The starting design was a minibinder of 71 residues with three helices, and the model could not place it with confidence on its target, an ankyrin from Gammaproteobacteria. All structures and outcomes here come from a structure prediction model, and real binding may differ.

Target sequence: MSIKNLPADYLLAAQQGDIDKVKTCLALGVDINTCDRQGKTAITLASLYQQYACVQALIDAGADINKQDHTCLNPFLISCLNDDLTLLRIILPAKPDLNCVTRFWRCRPDACL

Starting binder: SEEFEIDPEVIELLINFLREARELIERDGDPEEYEELFKKGIEAAKEQNMDELLEILAKLLKYMIKFARNQ

Structure prediction before any mutation:
């Protein structure tokens, strides 16, 4: 039996909107802000895949909504770029750091790493 | 209730941020289109029309991000 990689299971659960699995992984001690090889956190993956209830659950659990992936995207920027008003309604009350737009301008894709 | 009310502090932060970005676009972009959207955003905020405000904010932010990539 191979040992399950808790961070990978957590990130996949967030992408799939499996809130029960996300909560289980958090209870087992996964770093809520762990990211994949592209720098995408669970909340960023949930945002990209339009898993709105999971996005809200991750906010409620204290996820860092501001962390930018290797393409300088985070949930706030994703909501705006994809015209996803449902996501924007979820992210905006959490008071995202609006300076991420300025960092996006400076953060060119190859500089985000 | 599921009714979403706009926190005045969040609105003010967004407006101030968009005002600062306006200066960047006026220097290097198409300020007339941005200014019209900005004015509509202010009016939507005064009317507490959350749906319209969010649509306008998303358009303004998308405009700013698109413009920055083309510079």
């Amino acid at each position: 039996m191979s040992i399950k990689n808790l961070p990978a299971d957590y990130l996949l659960a967030a992408q799939q909107g499996d809130i029960d699995k996300v909560k289980t992984c958090l209870a087992l001690g996964v770093d809520i802000n762990t990211c994949d090889r592209q720098g995408k956190t669970a909340i960023t993956l949930a945002s990209l895949y339009q898993q709105y209830a999971c996005v809200q659950a991750l906010i409620d659990a204290g996820a860092d909504i501001n962390k930018q992936d290797h393409t300088c995207l985070n949930p706030f920027l994703i909501s705006c770029l994809n015209d996803d008003l449902t996501l924007l309604r979820i992210i905006l009350p959490a008071k995202p750091d609006l300076n991420c737009v300025t960092r996006f301008w400076r953060c060119r894709p190859d500089a985000c790493l | 209730s599921e009714e979403f009310e706009i926190d005045p502090e969040v609105i003010e932060l967004l407006i101030n941020f968009l005002r600062e970005a306006r200066e960047l676009i006026e220097r290097d972009g198409d300020p007339e289109e941005y200014e019209e959207l900005f004015k509509k955003g202010i009016e939507a905020a005064k009317e507490q029309n959350m749906d319209e405000l969010l649509e306008i904010l998303a358009k303004l932010l998308k405009y700013m991000i698109k413009f920055a990539r083309n510079q």

## Round 1

Binder Phe17 went to Met and Lys62 to Tyr, neither having had reliable contacts. The variant scored below the parent sequence, here the starting design. Its placement was still uncertain, so contacts offered no explanation.

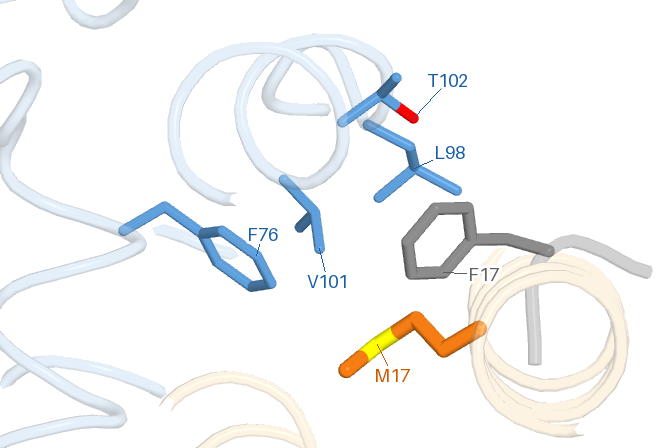
Phe17 to Met near target Phe76, Leu98, Val101 and Thr102, with the old side chain gray, the new one orange and target residues blue. These views use one predicted model apiece and draw its polar contacts as dashes; the text follows the consensus of the predictions, so the two can differ.

## Round 2

Again without known contacts, binder Glu9 became Asn, Asp51 Asn, Ala58 Glu and Ala68 Ser. The set was predicted to be harmful. No dependable pose emerged to show why.

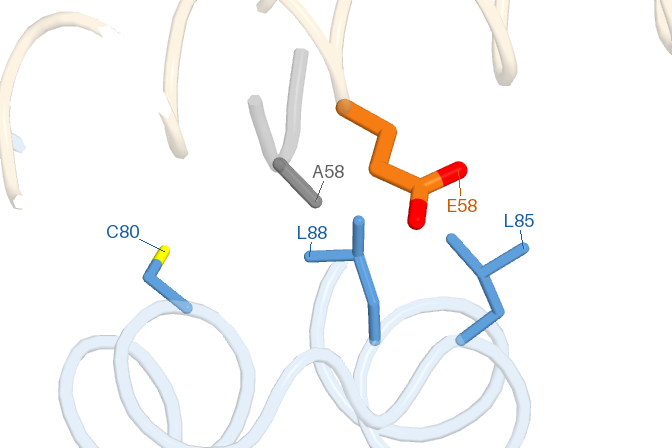
Ala58 to Glu near target Cys80, Leu85 and Leu88.

## Round 3

Binder Leu13 went to Met in helix 1 and Leu54 to Ile in helix 3, both still without defined partners. The pair scored above the parent sequence and replaced it. The binder now had a confident pose, with Met13 against target Lys95 and Leu98, and Ile54 against target Leu88, Arg89 and Leu92. Flexible methionine and branched isoleucine may have fitted this largely nonpolar surface better, though their effects were not separated.

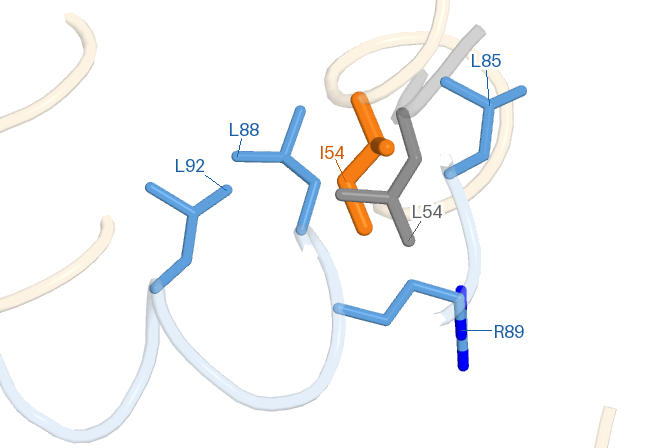
Leu54 to Ile near target Leu85, Leu88, Arg89 and Leu92.

## Round 4

Binder Glu20, hydrogen-bonded to target Thr102, became Gln. Met64, resting on target Val101 and Trp105, became Ile. This variant scored below the parent sequence. The pose turned uncertain, perhaps through the loss of an acid or of methionine's reach.

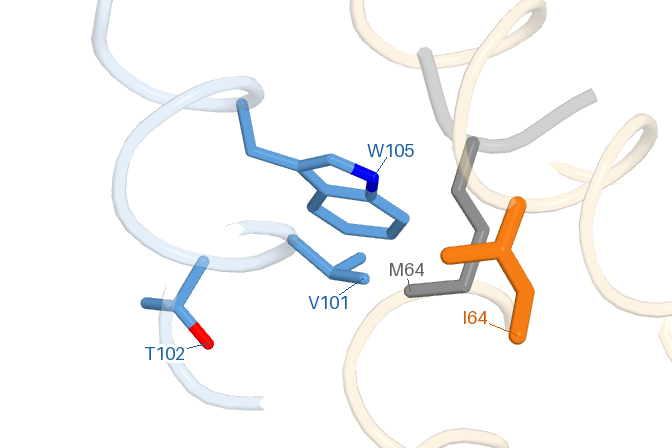
Met64 to Ile near target Val101, Thr102 and Trp105.

## Round 5

The mutations were Phe17 to Leu, Glu20 to Trp, Lys62 to Glu and Phe67 to Tyr. The old residues had met target Leu98, Thr102, Asp83 (by a salt bridge) and Trp105, respectively. Together they were predicted to be very harmful. No reliable placement remained. Putting an acid beside target Asp83 was one plausible cause among several.

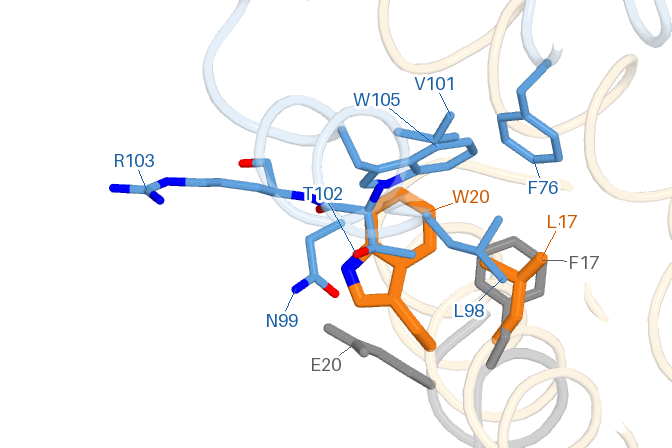
Phe17 to Leu and Glu20 to Trp, laid onto the earlier pose near target Leu98, Val101, Thr102 and Trp105.

## Round 6

Binder Glu20 went to Asp, Leu24 to Ile, Arg27 to Glu and Arg69 to Tyr. Glu20 had hydrogen-bonded to target Thr102, and Leu24 had touched target Thr102 and Trp105. Arg27 had sat near the like-charged target Arg106, while Arg69 grazed target Leu81.

The combination scored below the parent sequence. Binder Glu27 and Glu23 formed salt bridges with target Arg106, Ile24 also reached it, and Tyr69 hydrogen-bonded to the target's Thr71 backbone. However, Asp20 merely rested on target Thr102, and binder Lys62 stopped packing against target Asp83. These losses may have outweighed the improved charge pairing.

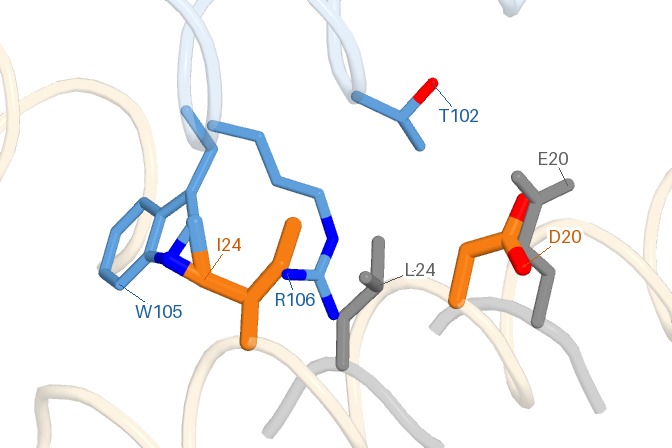
Leu24 to Ile and Glu20 to Asp near target Thr102, Trp105 and Arg106.

## Round 7

Binder Glu9, salt-bridged to target Lys95, became Gln, and Met13, on target Lys95 and Leu98, became Phe. Met64, on target Val101 and Trp105, became Gln, and Arg69, brushing target Leu81, became Gly. The result scored far below the parent sequence. The model could no longer place the binder confidently, possibly because charge pairing and nonpolar packing were disturbed at once.

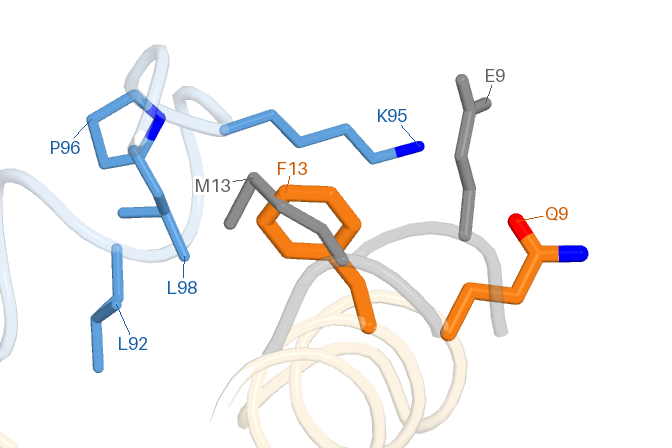
Met13 to Phe and Glu9 to Gln near target Leu92, Lys95, Pro96 and Leu98.

## Round 8

Binder Leu61, lying against target Phe76, Cys80 and Val101 from helix 3, was changed to Val. This single mutation was predicted to be very helpful and was carried forward. Val61 kept all those partners. Elsewhere, binder Val10 reached target Leu92, Leu57 reached target Phe76, and Glu20 formed a salt bridge with target Arg106. The shorter side chain probably let both helices settle more closely onto the target.

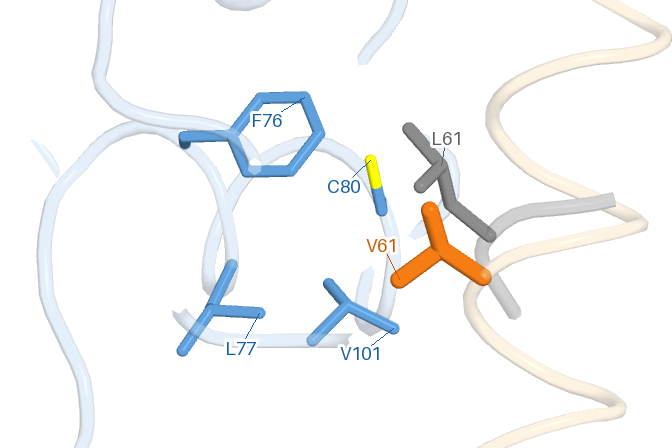
Leu61 to Val near target Phe76, Leu77, Cys80 and Val101.

## Round 9

Binder Glu20 became Ala, Ile54 Val, Ala58 Lys and Lys62 Tyr. Glu20 and Lys62 had formed salt bridges with target Arg106 and Asp83, respectively. Ile54 had covered target Leu85, Leu88, Arg89 and Leu92, and Ala58 had touched target Cys80.

The variant fell far below the parent sequence in score. Ala20 had no lasting contact, Val54 kept only target Leu88, and Tyr62 just grazed target Leu81. Lys58 took over the bridge to target Asp83 and met target Leu85 and Leu88, apparently too little compensation.

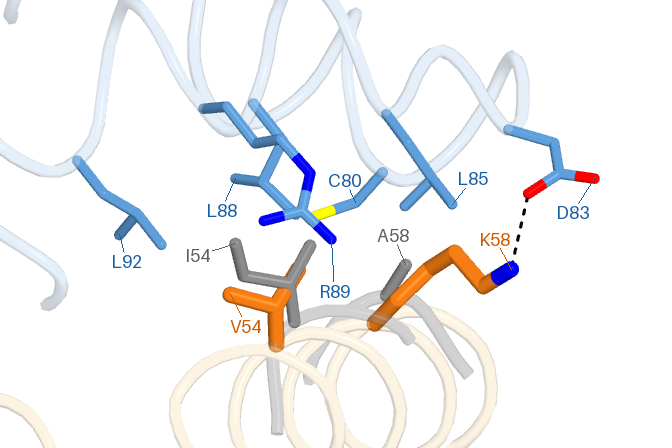
Ile54 to Val and Ala58 to Lys near target Cys80, Asp83, Leu85 and Leu88.

## Round 10

Binder Leu57, nestled against target Phe76, Leu88 and Leu92, went to Ser. The mutation was predicted to be harmful. Ser57 made no stable contact, and binder Phe17 and Ile54 also lost some packing. A small polar residue likely left this hydrophobic patch unfilled.

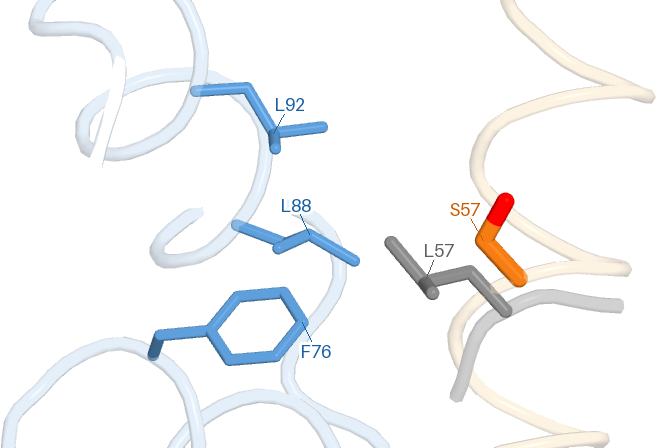
Leu57 to Ser near target Phe76, Leu88 and Leu92.

## Round 11

Binder Phe4 became Asn, Val10 Leu, Asp30 Gln and Arg69 Lys. Phe4 had touched target Arg89 and Pro93, Val10 target Leu92 and Lys95, and Asp30 nothing consistently. Arg69 had leaned on target Leu113 and hydrogen-bonded to its backbone.

The set scored above the parent sequence and took its place. Asn4 and Gln30 had no steady partners, and Leu10 kept those of valine. Lys69 preserved the Leu113 contacts and added target Phe104, while binder Tyr63 reached target Trp105. Extra packing on these aromatic rings may have helped, but other contacts were lost and no mutation could be credited alone.

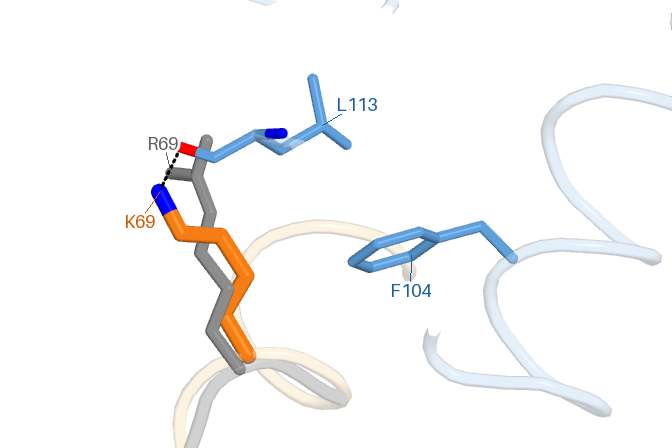
Arg69 to Lys near target Phe104 and Leu113.

## Round 12

Binder Glu20, touching target Thr102 and salt-bridged to Arg106, went to Met. Pro31, without a steady partner in helix 2, also went to Met. The pair scored below the parent sequence. Met20 kept target Thr102 but could not pair with the arginine, a likely cost, and Met31 found no partner. Target Trp105 traded binder Leu24 and Ile25 for Ile65 and Lys69.

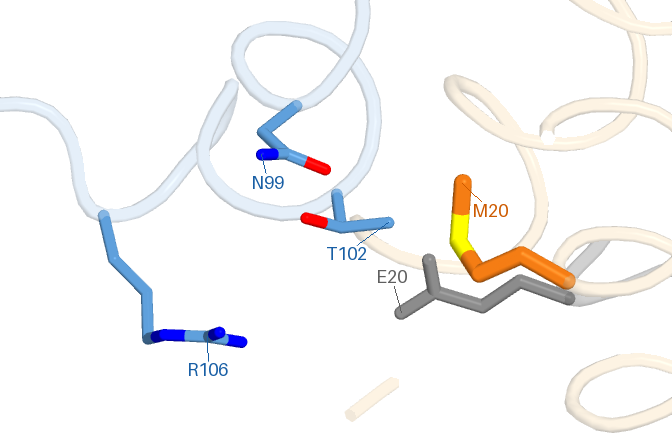
Glu20 to Met near target Asn99, Thr102 and Arg106.

## Round 13

Binder Ile65, in contact with target Leu81, Phe104 and Leu113, was changed to Leu. The swap was predicted to be harmful. Leu65 lay against target Leu77 and Leu81, while binder Lys69 lost target Leu113 and Ala68 lost target Arg108. Leucine's different branching seemed to unsettle the end of helix 3.

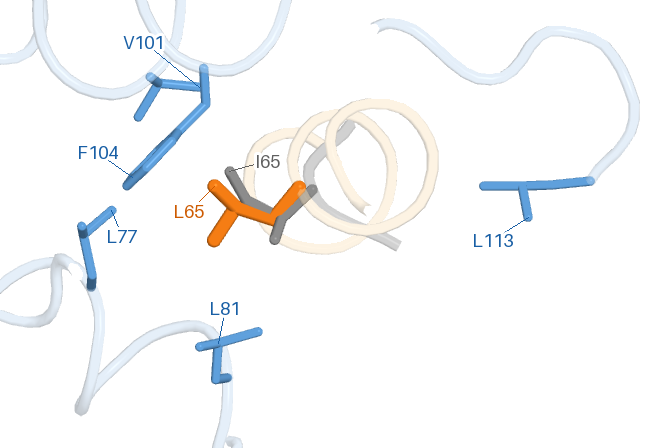
Ile65 to Leu near target Leu77, Leu81, Phe104 and Leu113.

## Round 14

Binder Leu10 became Phe, Phe17 Ala, Glu20 Phe and Ile65 Leu. On the target, Leu10 had touched Leu92 and Lys95, and Phe17 had covered Leu98, Val101 and Thr102. Glu20 had met Thr102 and Arg106, and Ile65 had met Leu81, Phe104 and Leu113.

This design scored far below the parent sequence. Ala17 and Phe20 held no stable contacts, Phe10 shifted to target Lys95, Pro96 and Leu98, and Leu65 touched target Leu77 and Phe104. Binder Glu9 also lost its bridge to target Lys95. Much of the cost probably came from helix 1 losing its anchors.

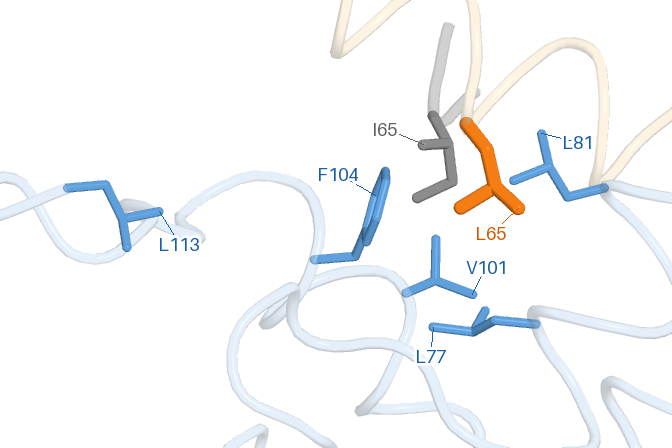
Ile65 to Leu near target Leu77, Leu81, Val101, Phe104 and Leu113.

## Round 15

Binder Met50, which only skimmed target Leu92, went to Leu, as did Ile65, on target Leu81, Phe104 and Leu113. The two were predicted to be harmful together. Leu50 had no steady partner, and Leu65 kept target Leu81 and Phe104. Binder Asp28 gained polar contacts with target Trp105 and Arg108, but Leu65 again missed target Leu113 and Lys69 lost its hydrogen bond there, which may have mattered more.

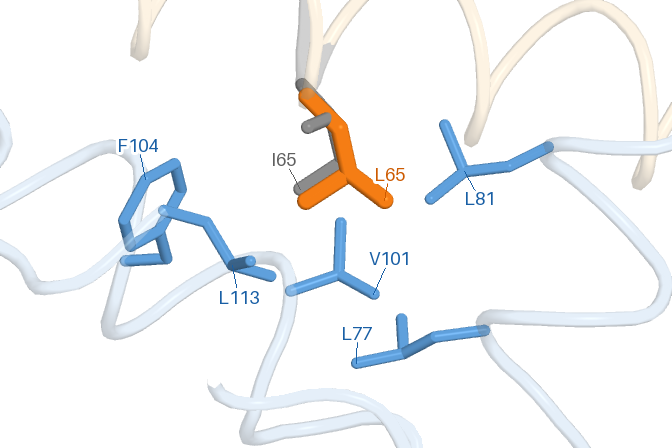
Ile65 to Leu beside target Leu81, Phe104 and Leu113.

## Round 16

Binder Glu20, the partner of target Thr102 and Arg106, went to Met on its own. The mutant scored far below the parent sequence. Met20 still touched target Thr102, but the salt bridge vanished and binder Arg27 sat near the like-charged target Arg106. The acid had probably offset that positive charge. Contacts did not clearly explain why the drop was smaller in round 12.

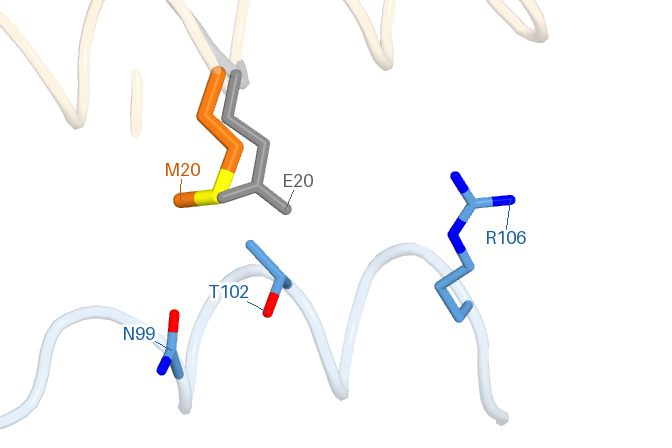
Glu20 to Met beside target Asn99, Thr102 and Arg106.

## Round 17

The binder mutations were Phe17 to Met, Glu20 to Ile, Leu24 to Gly and Ile65 to Val. The first three positions had spanned target Leu98, Val101, Thr102, Trp105 and Arg106, and Ile65 had touched target Leu81, Phe104 and Leu113.

The prediction was that the set was very harmful. Met17 moved to target Phe76, Leu92, Pro96 and Leu98, Ile20 touched only target Leu98, and Gly24 had no stable contact. Val65 no longer reached target Leu113. Helix 1 appeared to have slid away from the target's Thr102 and Arg106.

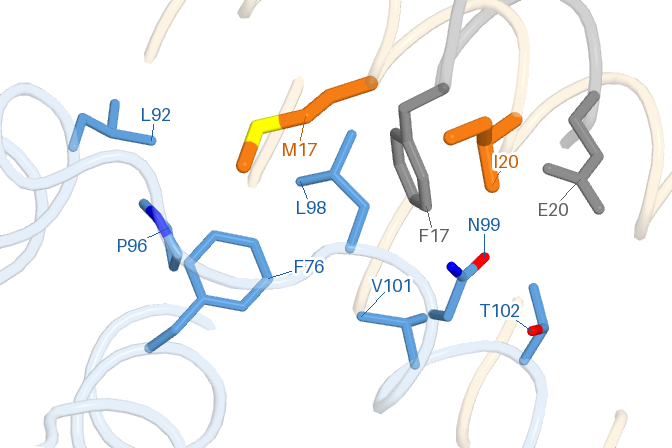
Phe17 to Met and Glu20 to Ile near target Phe76, Leu92, Leu98 and Thr102.

## Round 18

Binder Met13, against target Lys95 and Leu98, became Phe, and Arg19, with no steady target contact, became Asp. The pair scored far below the parent sequence. Phe13 traded target Leu98 for Pro96, Asp19 found no partner, and binder Leu57 lost target Phe76 and Leu88. The rigid ring may have displaced the binder, although an effect of Asp19 could not be excluded.

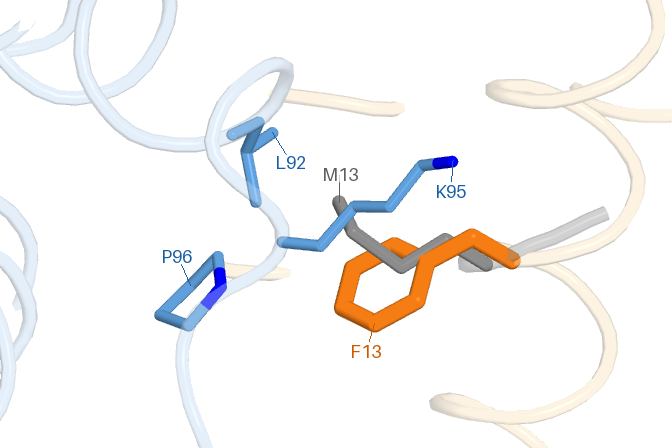
Met13 to Phe near target Leu92, Lys95 and Pro96, with the old binder laid onto the new pose.

## What the predictions favored

The best design came from round 11. It scored far above the start and had a confident predicted interface. It carried Phe4 to Asn, Val10 to Leu, Leu13 to Met, Asp30 to Gln, Leu54 to Ile, Leu61 to Val and Arg69 to Lys.

Final binder: SEENEIDPELIEMLINFLREARELIERDGQPEEYEELFKKGIEAAKEQNMDELIEILAKLVKYMIKFAKNQ

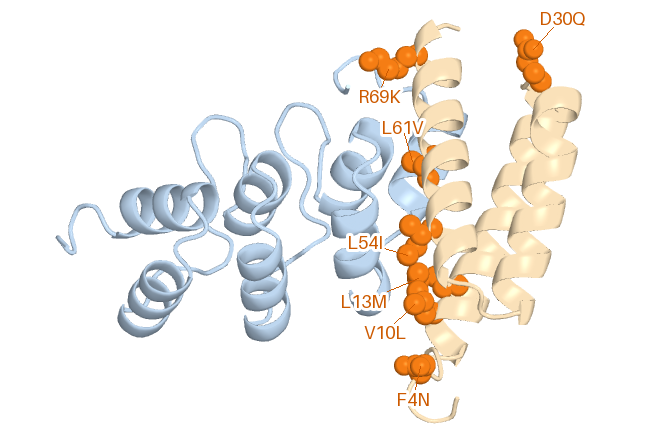
The final complex, with the target pale blue, the binder pale orange and side chains that differ from the start as orange spheres.

The predictions favored two helices presenting nonpolar side chains of well-matched size. In binder helix 3, single mutations supported compact Val61 against target Phe76, Cys80 and Val101, hydrophobic Leu57 against target Phe76, Leu88 and Leu92, and branched Ile65 reaching target Phe104 and Leu113. With less direct evidence, the model favored binder Ile54 on target Leu88, flexible Met13 and aromatic Phe17 on target Leu98, and Leu24 and Met64 around target Trp105.

Complementary charges bordered this surface. Binder Glu20 opposite target Arg106 had the strongest support, since every variant replacing it scored lower. Binder Asp7 and Glu9 also paired with target Lys95, Asp51 with target Arg89, and Lys62 with target Asp83.

In the binder, the predictions argued against losing the glutamate at 20, a small polar residue at 57, and leucine at 61 or 65. More tentatively, they disfavored phenylalanine at 13 and smaller side chains at 17.